The target is the DUF1876 domain-containing protein.

Target sequence: MRTKTWTLRLDLFEEDDVTWVHAVLDTGDNRLESRTDAHRNPHDPPVPEIGDEYAAGRALVDLGNQLLRAGTADADANEPPLRG

Starting minibinder: SPRPVTEEEKREFLRRAIKAAKKAKSRKELERLTRKIAKEMGIESEVEIDSIVSMAEFIAEKQ

The two are predicted to dock like this:
């Protein structure tokens, strides 16, 4: 049995009704990152957590898509070559 | 091990790094300016520095 640990770090920076998110996923073999922002919608309550959830959520989705693309690329690169 | 960076230090470093990102004419100059800022503030954590500088570049591009 083999185990691996990946680390995910999110840093959130809030200013002027904007949340900026830097998300980094370290898989050991790769370092994937996403940078997103979200502005508080004027129709939403003035609660900073709303922007946090939107920006972080979009960053996590972006990392998920990057993982799926990396998985596809790795599978393609490791296919045996056809015999000539 | 580098000491933890406080939230106030993160905010101040980010503000100065954004200004540096807007002024810098190259990645080399940005690295020089941000290393100087980190030294002045006593910030040694490479993980924190890299994260904050990456965010500063992103913000500077959008502003």
């Amino acid at each position: 049995m083999r185990t691996k640990t990946w680390t995910l770090r999110l840093d959130l920076f809030e200013e002027d009704d904007v949340t900026w998110v830097h998300a980094v996923l370290d898989t050991g073999d790769n370092r994937l990152e996403s940078r997103t922002d979200a502005h508080r919608n004027p129709h939403d309550p003035p609660v900073p957590e709303i922007g946090d959830e939107y920006a972080a959520g979009r960053a996590l989705v972006d990392l998920g898509n990057q993982l799926l693309r990396a998985g596809t690329a790795d599978a393609d690169a490791n296919e045996p070559p056809l015999r000539g | 091990s580098p000491r933890p960076v406080t939230e106030e230090e993160k905010r101040e470093f980010l503000r100065r790094a954004i200004k540096a990102a807007k002024k810098a004419k190259s990645r080399k100059e940005l690295e020089r300016l941000t290393r100087k800022i980190a030294k002045e503030m006593g910030i040694e954590s490479e993980v924190e520095i890299d994260s904050i500088v990456s965010m500063a570049e992103f913000i500077a591009e959008k502003q």

All structures and outcomes were computed, not measured, with each effect judged by comparing predicted interfaces.

The first trial changed the binder by V47Q, which was predicted to improve binding. On the binder's third helix, V47 had rested against the target's R9. Glutamine kept that contact and added a hydrogen bond to the arginine, something a valine side chain cannot do. Elsewhere, salt bridges appeared from binder K10 to target D11 and from binder E57 to target R35, while binder R27 came near the like charge of R35. The gain could therefore have come from the new bond or from these wider adjustments. This design became the current lead.

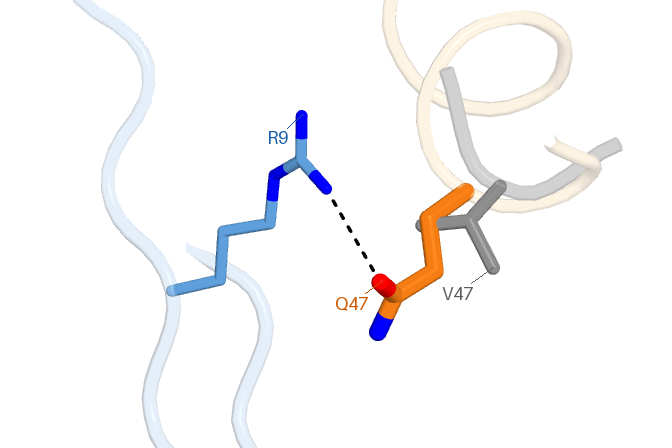
V47Q beside target R9, with the old side chain in gray, the new one in orange and target residues in blue. Only one of the repeated predictions is pictured each time, with dashes for its possible hydrogen bonds; some don't hold up in repeat predictions, and the text doesn't count them.

Trial 2 made M55N, also on the third helix, and the design came out far behind in the prediction. Methionine had lain against the target's F13, W20, V21, H22 and R35, a patch of strand surface rich in aromatic rings. With asparagine, the model could not place the binder reliably. A short polar amide was probably a poor substitute for a long, flexible, nonpolar chain able to spread across those rings. M55 was kept.

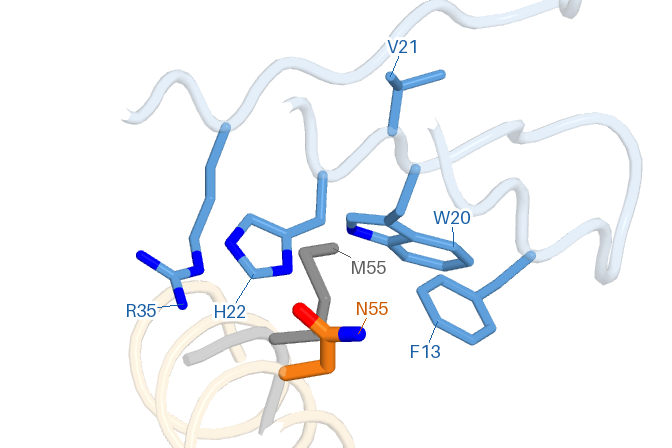
M55N with target residues F13, W20, V21, H22 and R35.

Trial 3 combined E48D and S51H on the third helix, giving a design that was less likely to bind, by the model. Binder E48 had formed a salt bridge with target R9 while lying near the negative D11, and binder S51 had hydrogen-bonded to target D11 and H22. No dependable arrangement of the new complex emerged. Aspartate may have been too short for the bridge, or histidine too bulky for the serine's place, but the trial could not separate the two. Neither was carried forward.

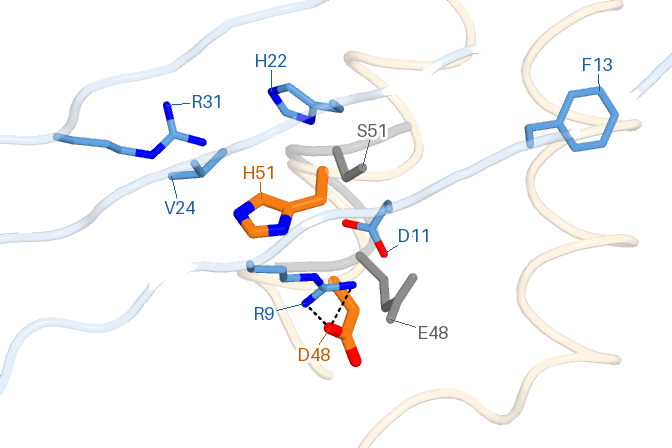
E48D and S51H among target residues including R9, D11, F13 and H22.

In trial 4, K10M on the binder's first helix was predicted to impair binding. The lysine had paired with the target's D11, despite sitting close to the positive R9. Methionine made no lasting contact with the target. Removing the charge relieved a possible repulsion but also removed an attraction, and the result suggested that the attraction mattered more. The current lead retained K10.

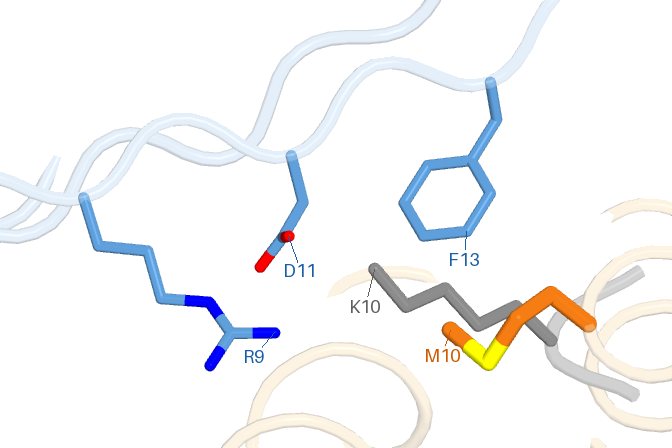
K10M near target R9, D11 and F13.

Trial 5 introduced F58M toward the end of the third helix, and it came out behind the current lead in the prediction. The phenylalanine had pressed against target W20, R35 and T36, whereas the methionine variant had no well-defined position on the target. A flat, rigid ring can offer a broad face to tryptophan and arginine, so nonpolar character alone was perhaps not enough here. The change was dropped.

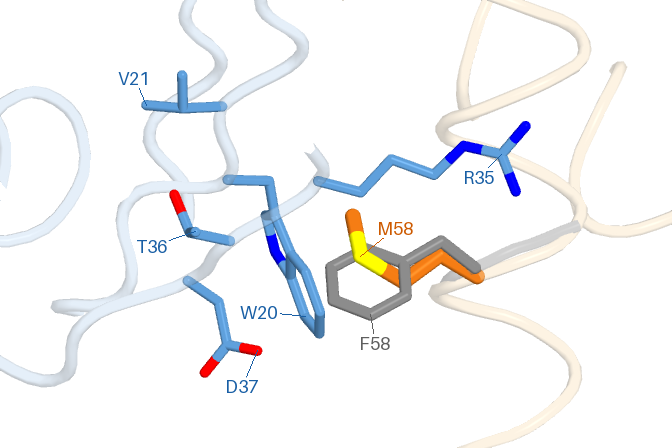
F58M with target W20, V21, R35, T36 and D37.

Trial 6 made S51T, which was predicted to improve binding greatly. Serine had hydrogen-bonded to the target's D11 and H22. Threonine kept the bond to H22 and, although it no longer bonded to D11, fitted against D11, F13 and H22. Threonine is serine with an extra methyl group, and that small addition plausibly filled spare room while preserving a useful hydroxyl. The current lead now carried V47Q and S51T.

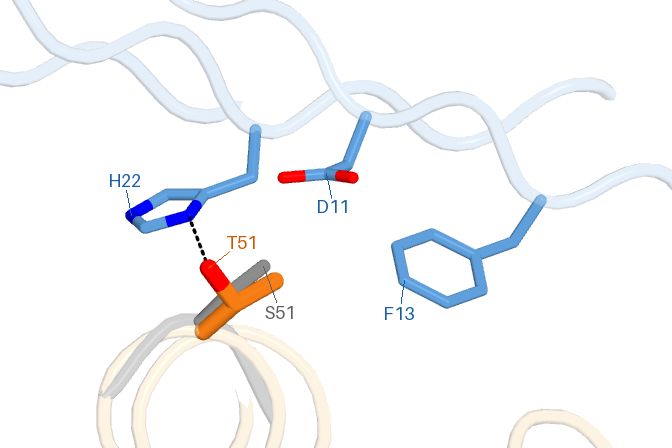
S51T beside target D11, F13 and H22.

With M55F in trial 7, the binder was far less likely to bind, by the model. Phenylalanine still touched target F13, W20, V21 and H22, but exchanged methionine's contact with R35 for one with D11. Binder I59 and Q63 gained contacts, while the bridge from binder K10 to target D11 and the hydrogen bond from binder Q47 to target R9 disappeared. The rigid ring seemed to have shifted how the binder sat, a reminder that new contacts need not mean a better fit. Methionine stayed.

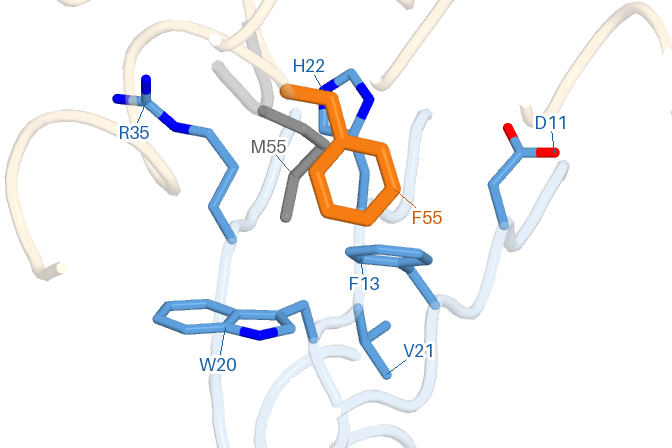
M55F amid target D11, F13, W20, V21, H22 and R35.

Trial 8 paired F58L with K62N and fell far behind in the prediction. Both original residues, near the end of the third helix, had leaned on the target's W20. Binder F58 had also met target R35 and T36, and binder K62 had formed a salt bridge with target D37. The model found no convincing placement for the variant. Losing the ring, the long charged side chain or both could have loosened this end of the interface, and the pair was discarded.

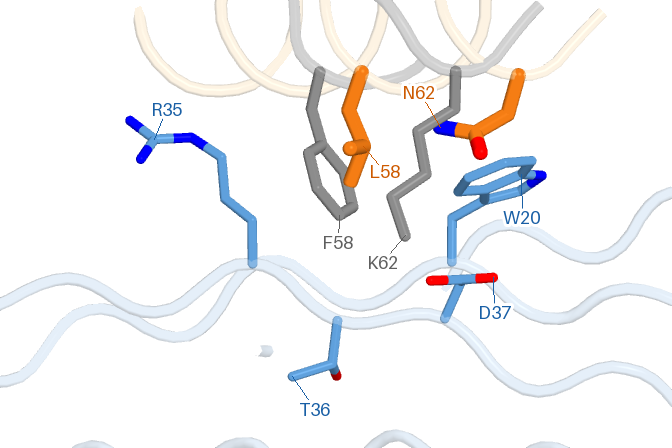
F58L and K62N with target W20, R35, T36 and D37.

Trial 9 reversed a charge on the third helix with E57K, and this was predicted to impair binding severely. Glutamate had formed a salt bridge with target R35, whereas lysine found no stable partner. Binder S54 also gained a hydrogen bond to R35 but lost its bond to target E33 and its packing against H22. Placing a positive charge near the arginine likely cost the bridge and disturbed its neighbours. E57 remained.

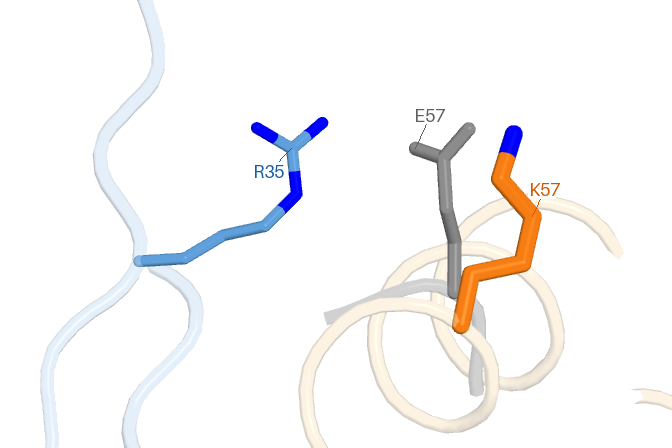
E57K and the target's R35.

In trial 10, Q47V restored the starting residue and came out about level with the current lead in the prediction. Valine still touched target R9 without hydrogen-bonding to it, and the bond from binder T51 to target H22 was also lost. The contacts did not explain why these losses cost so little. Glutamine's earlier advantage may have depended on the surrounding sequence, which now included T51. The current lead kept Q47.

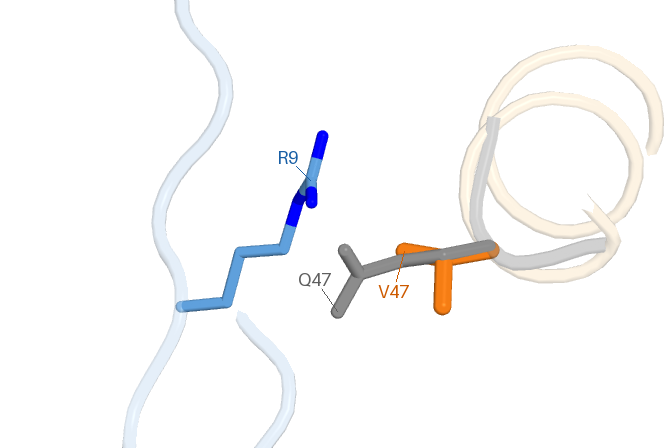
Q47V next to target R9.

Trial 11 brought together K10R on the first helix and I59M on the third, leaving predicted binding essentially unchanged. Like lysine, arginine bridged to target D11, touched F13 and lay near R9. Methionine took over isoleucine's contact with target W20. Binder E48 lost both its bridge to R9 and its unfavorable closeness to D11. Each replacement preserved the general chemistry of its position, which may be why the pair was tolerated, but neither was adopted.

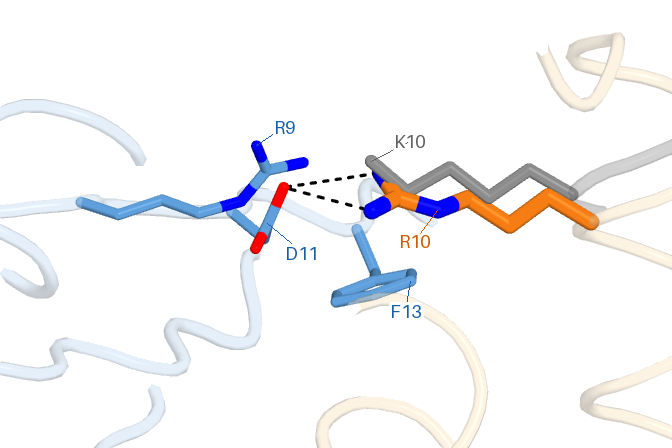
K10R with target R9, D11 and F13.

Trial 12 made E7S and F58Y, and the design came out ahead in the prediction. Position 7, on the first helix, had no persistent contact with the target before or after. Tyrosine at 58 kept the ring's contacts with target W20, R35 and T36, extended them to D37, and hydrogen-bonded to D37 and the backbone of R35. A hydroxyl reaching polar groups at the ring's edge offered a plausible explanation, although an effect of E7S could not be excluded. Both changes joined V47Q and S51T in the current lead.

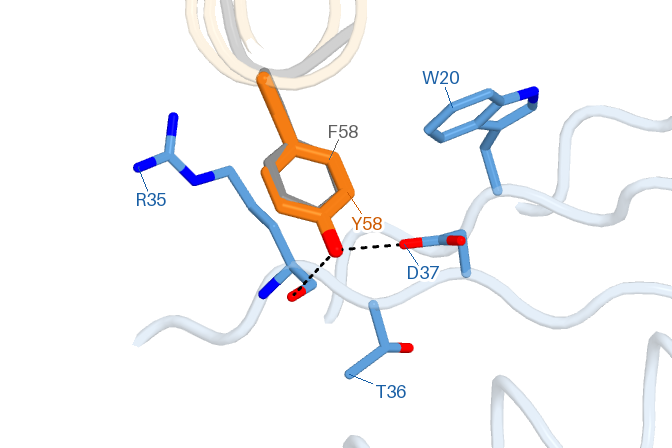
F58Y beside target W20, R35, T36 and D37.

In trial 13, R27L on the second helix and M55I on the third made the design much less likely to bind, by the model. Leucine removed a positive charge from near target R35 and made no consistent contact of its own. Isoleucine touched target F13, W20 and H22 but, unlike methionine, missed V21 and R35. Binder K10 and E57 lost their salt bridges, while binder R15 and E61 gained bridges to target E15 and R35, respectively. A poor fit of the shorter, branched chain would agree with the other results at position 55, but R27L may have contributed. Both were set aside.

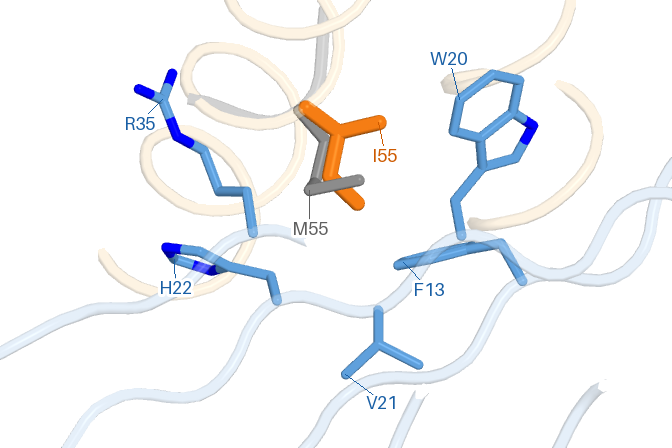
M55I among target F13, W20, V21, H22 and R35.

Trial 14 combined D50N and Y58H on the third helix and was predicted to impair binding sharply. Binder D50 had formed a salt bridge with target R31, while the neutral asparagine only grazed R31 and H22. Histidine kept contact with target W20 and R35 and a hydrogen bond to D37, but no longer reached T36 or bonded to the R35 backbone. Binder M55 also lost touch with R35. The missing charge and the smaller ring were both possible causes, and the current lead stood.

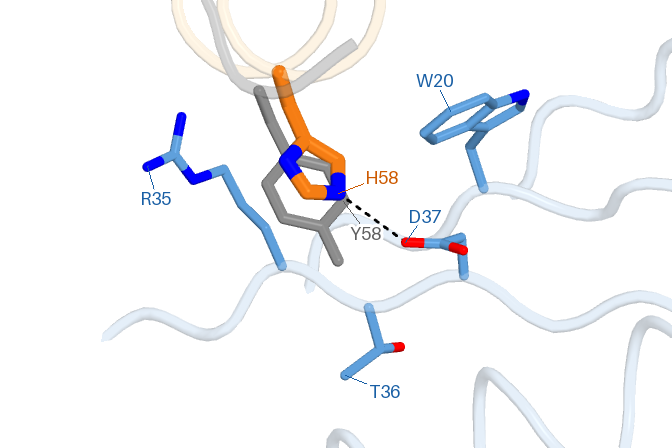
Y58H with target W20, R35, T36 and D37.

Trial 15, with L14A and Y58I, came out far behind in the prediction. On the first helix, L14 had rested on target F13, while Y58 had engaged target W20 and the stretch from R35 to D37. The variant's placement was too uncertain for contacts to be read. Alanine removed most of a nonpolar side chain, and isoleucine offered neither ring nor hydroxyl, so either might have been responsible. Neither was retained.

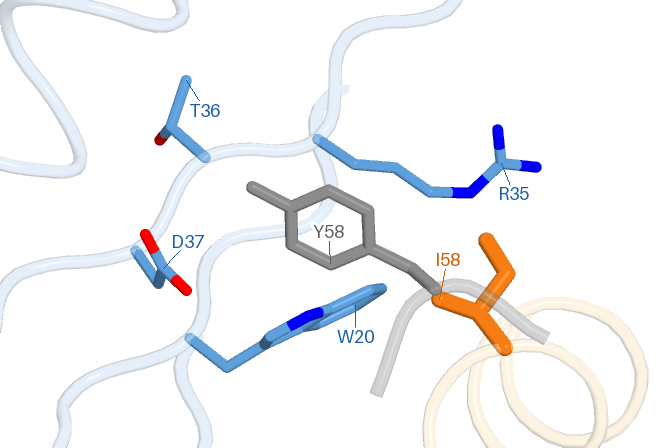
Y58I near target W20, R35, T36 and D37.

Trial 16 repeated Q47V, now in a binder carrying S7 and Y58, and the result was about as likely to bind as the current lead, by the model. Valine again stayed against target R9, and the hydrogen bonds from binder position 47 to R9 and from binder T51 to target H22 again vanished. Those bonds appeared dispensable in this setting. Q47 stayed in place.

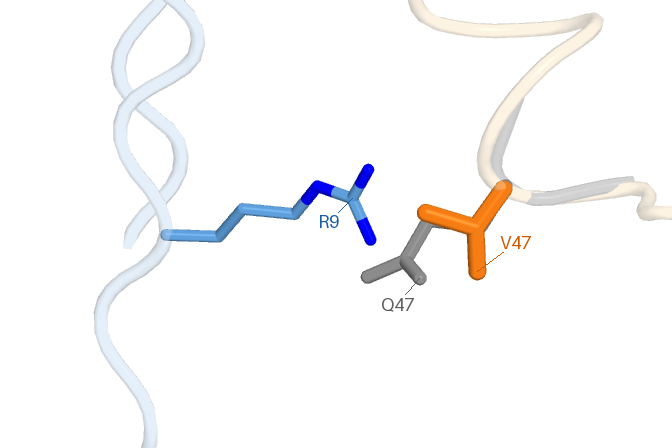
Q47V shown with the target's R9.

Trial 17 made S54I in the middle of the third helix, which was predicted to impair binding greatly. Serine had hydrogen-bonded to target H22 and E33 and shared a backbone hydrogen bond with R35. Isoleucine lay against H22 and R35 with none of those bonds, and binder M55 and E57 both lost their contacts with R35. A bulky nonpolar group had probably broken up a compact polar network. The change was rejected.

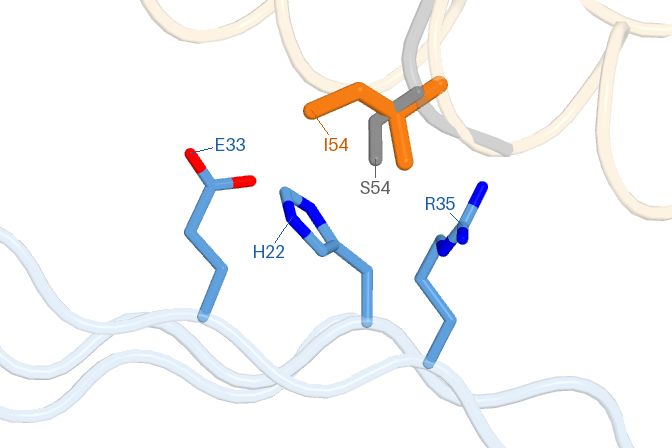
S54I beside target H22, E33 and R35.

The best design overall was that of trial 12, which carried E7S, V47Q, S51T and F58Y and came out far ahead of the starting binder, with a confidently predicted interface.

Final sequence: SPRPVTSEEKREFLRRAIKAAKKAKSRKELERLTRKIAKEMGIESEQEIDTIVSMAEYIAEKQ

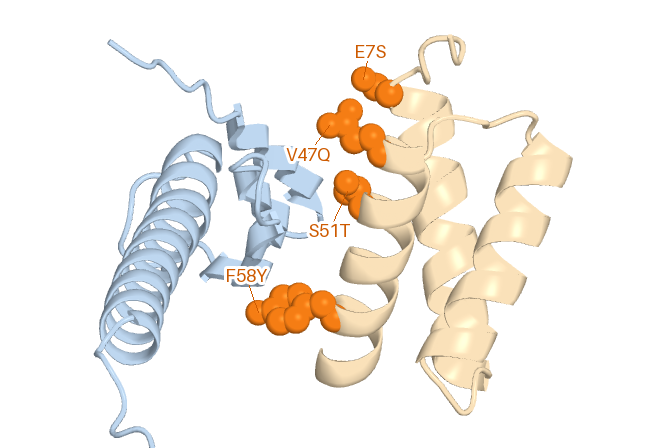
The whole final complex, with the target in pale blue, the binder in pale orange and side chains that differ from the start as orange spheres.

Against this target, the predictions favored a binder that laid its third helix across the strands bearing F13, W20, H22 and R35. At the centre, binder position 55 did best with the long, flexible, nonpolar methionine. Position 58 favored a large aromatic ring, with tyrosine in the best design also bonding to target D37 and the R35 backbone. Small hydroxyl side chains suited the area around target H22, with threonine at binder position 51 and serine at 54.

Around that core, the predictions favored complementary charges: a negative residue at binder position 57 for target R35, and a positive one at 10 for target D11. Binder D50, K62 and L14 met target R31, D37 and F13, respectively, though their individual value was never isolated. Position 47 accepted glutamine or valine once T51 was present. The changes to avoid, by the model, were a short polar residue or a rigid ring at 55, loss of the ring at 58, nonpolar bulk at 54, and removal of the charge at 10 or its reversal at 57.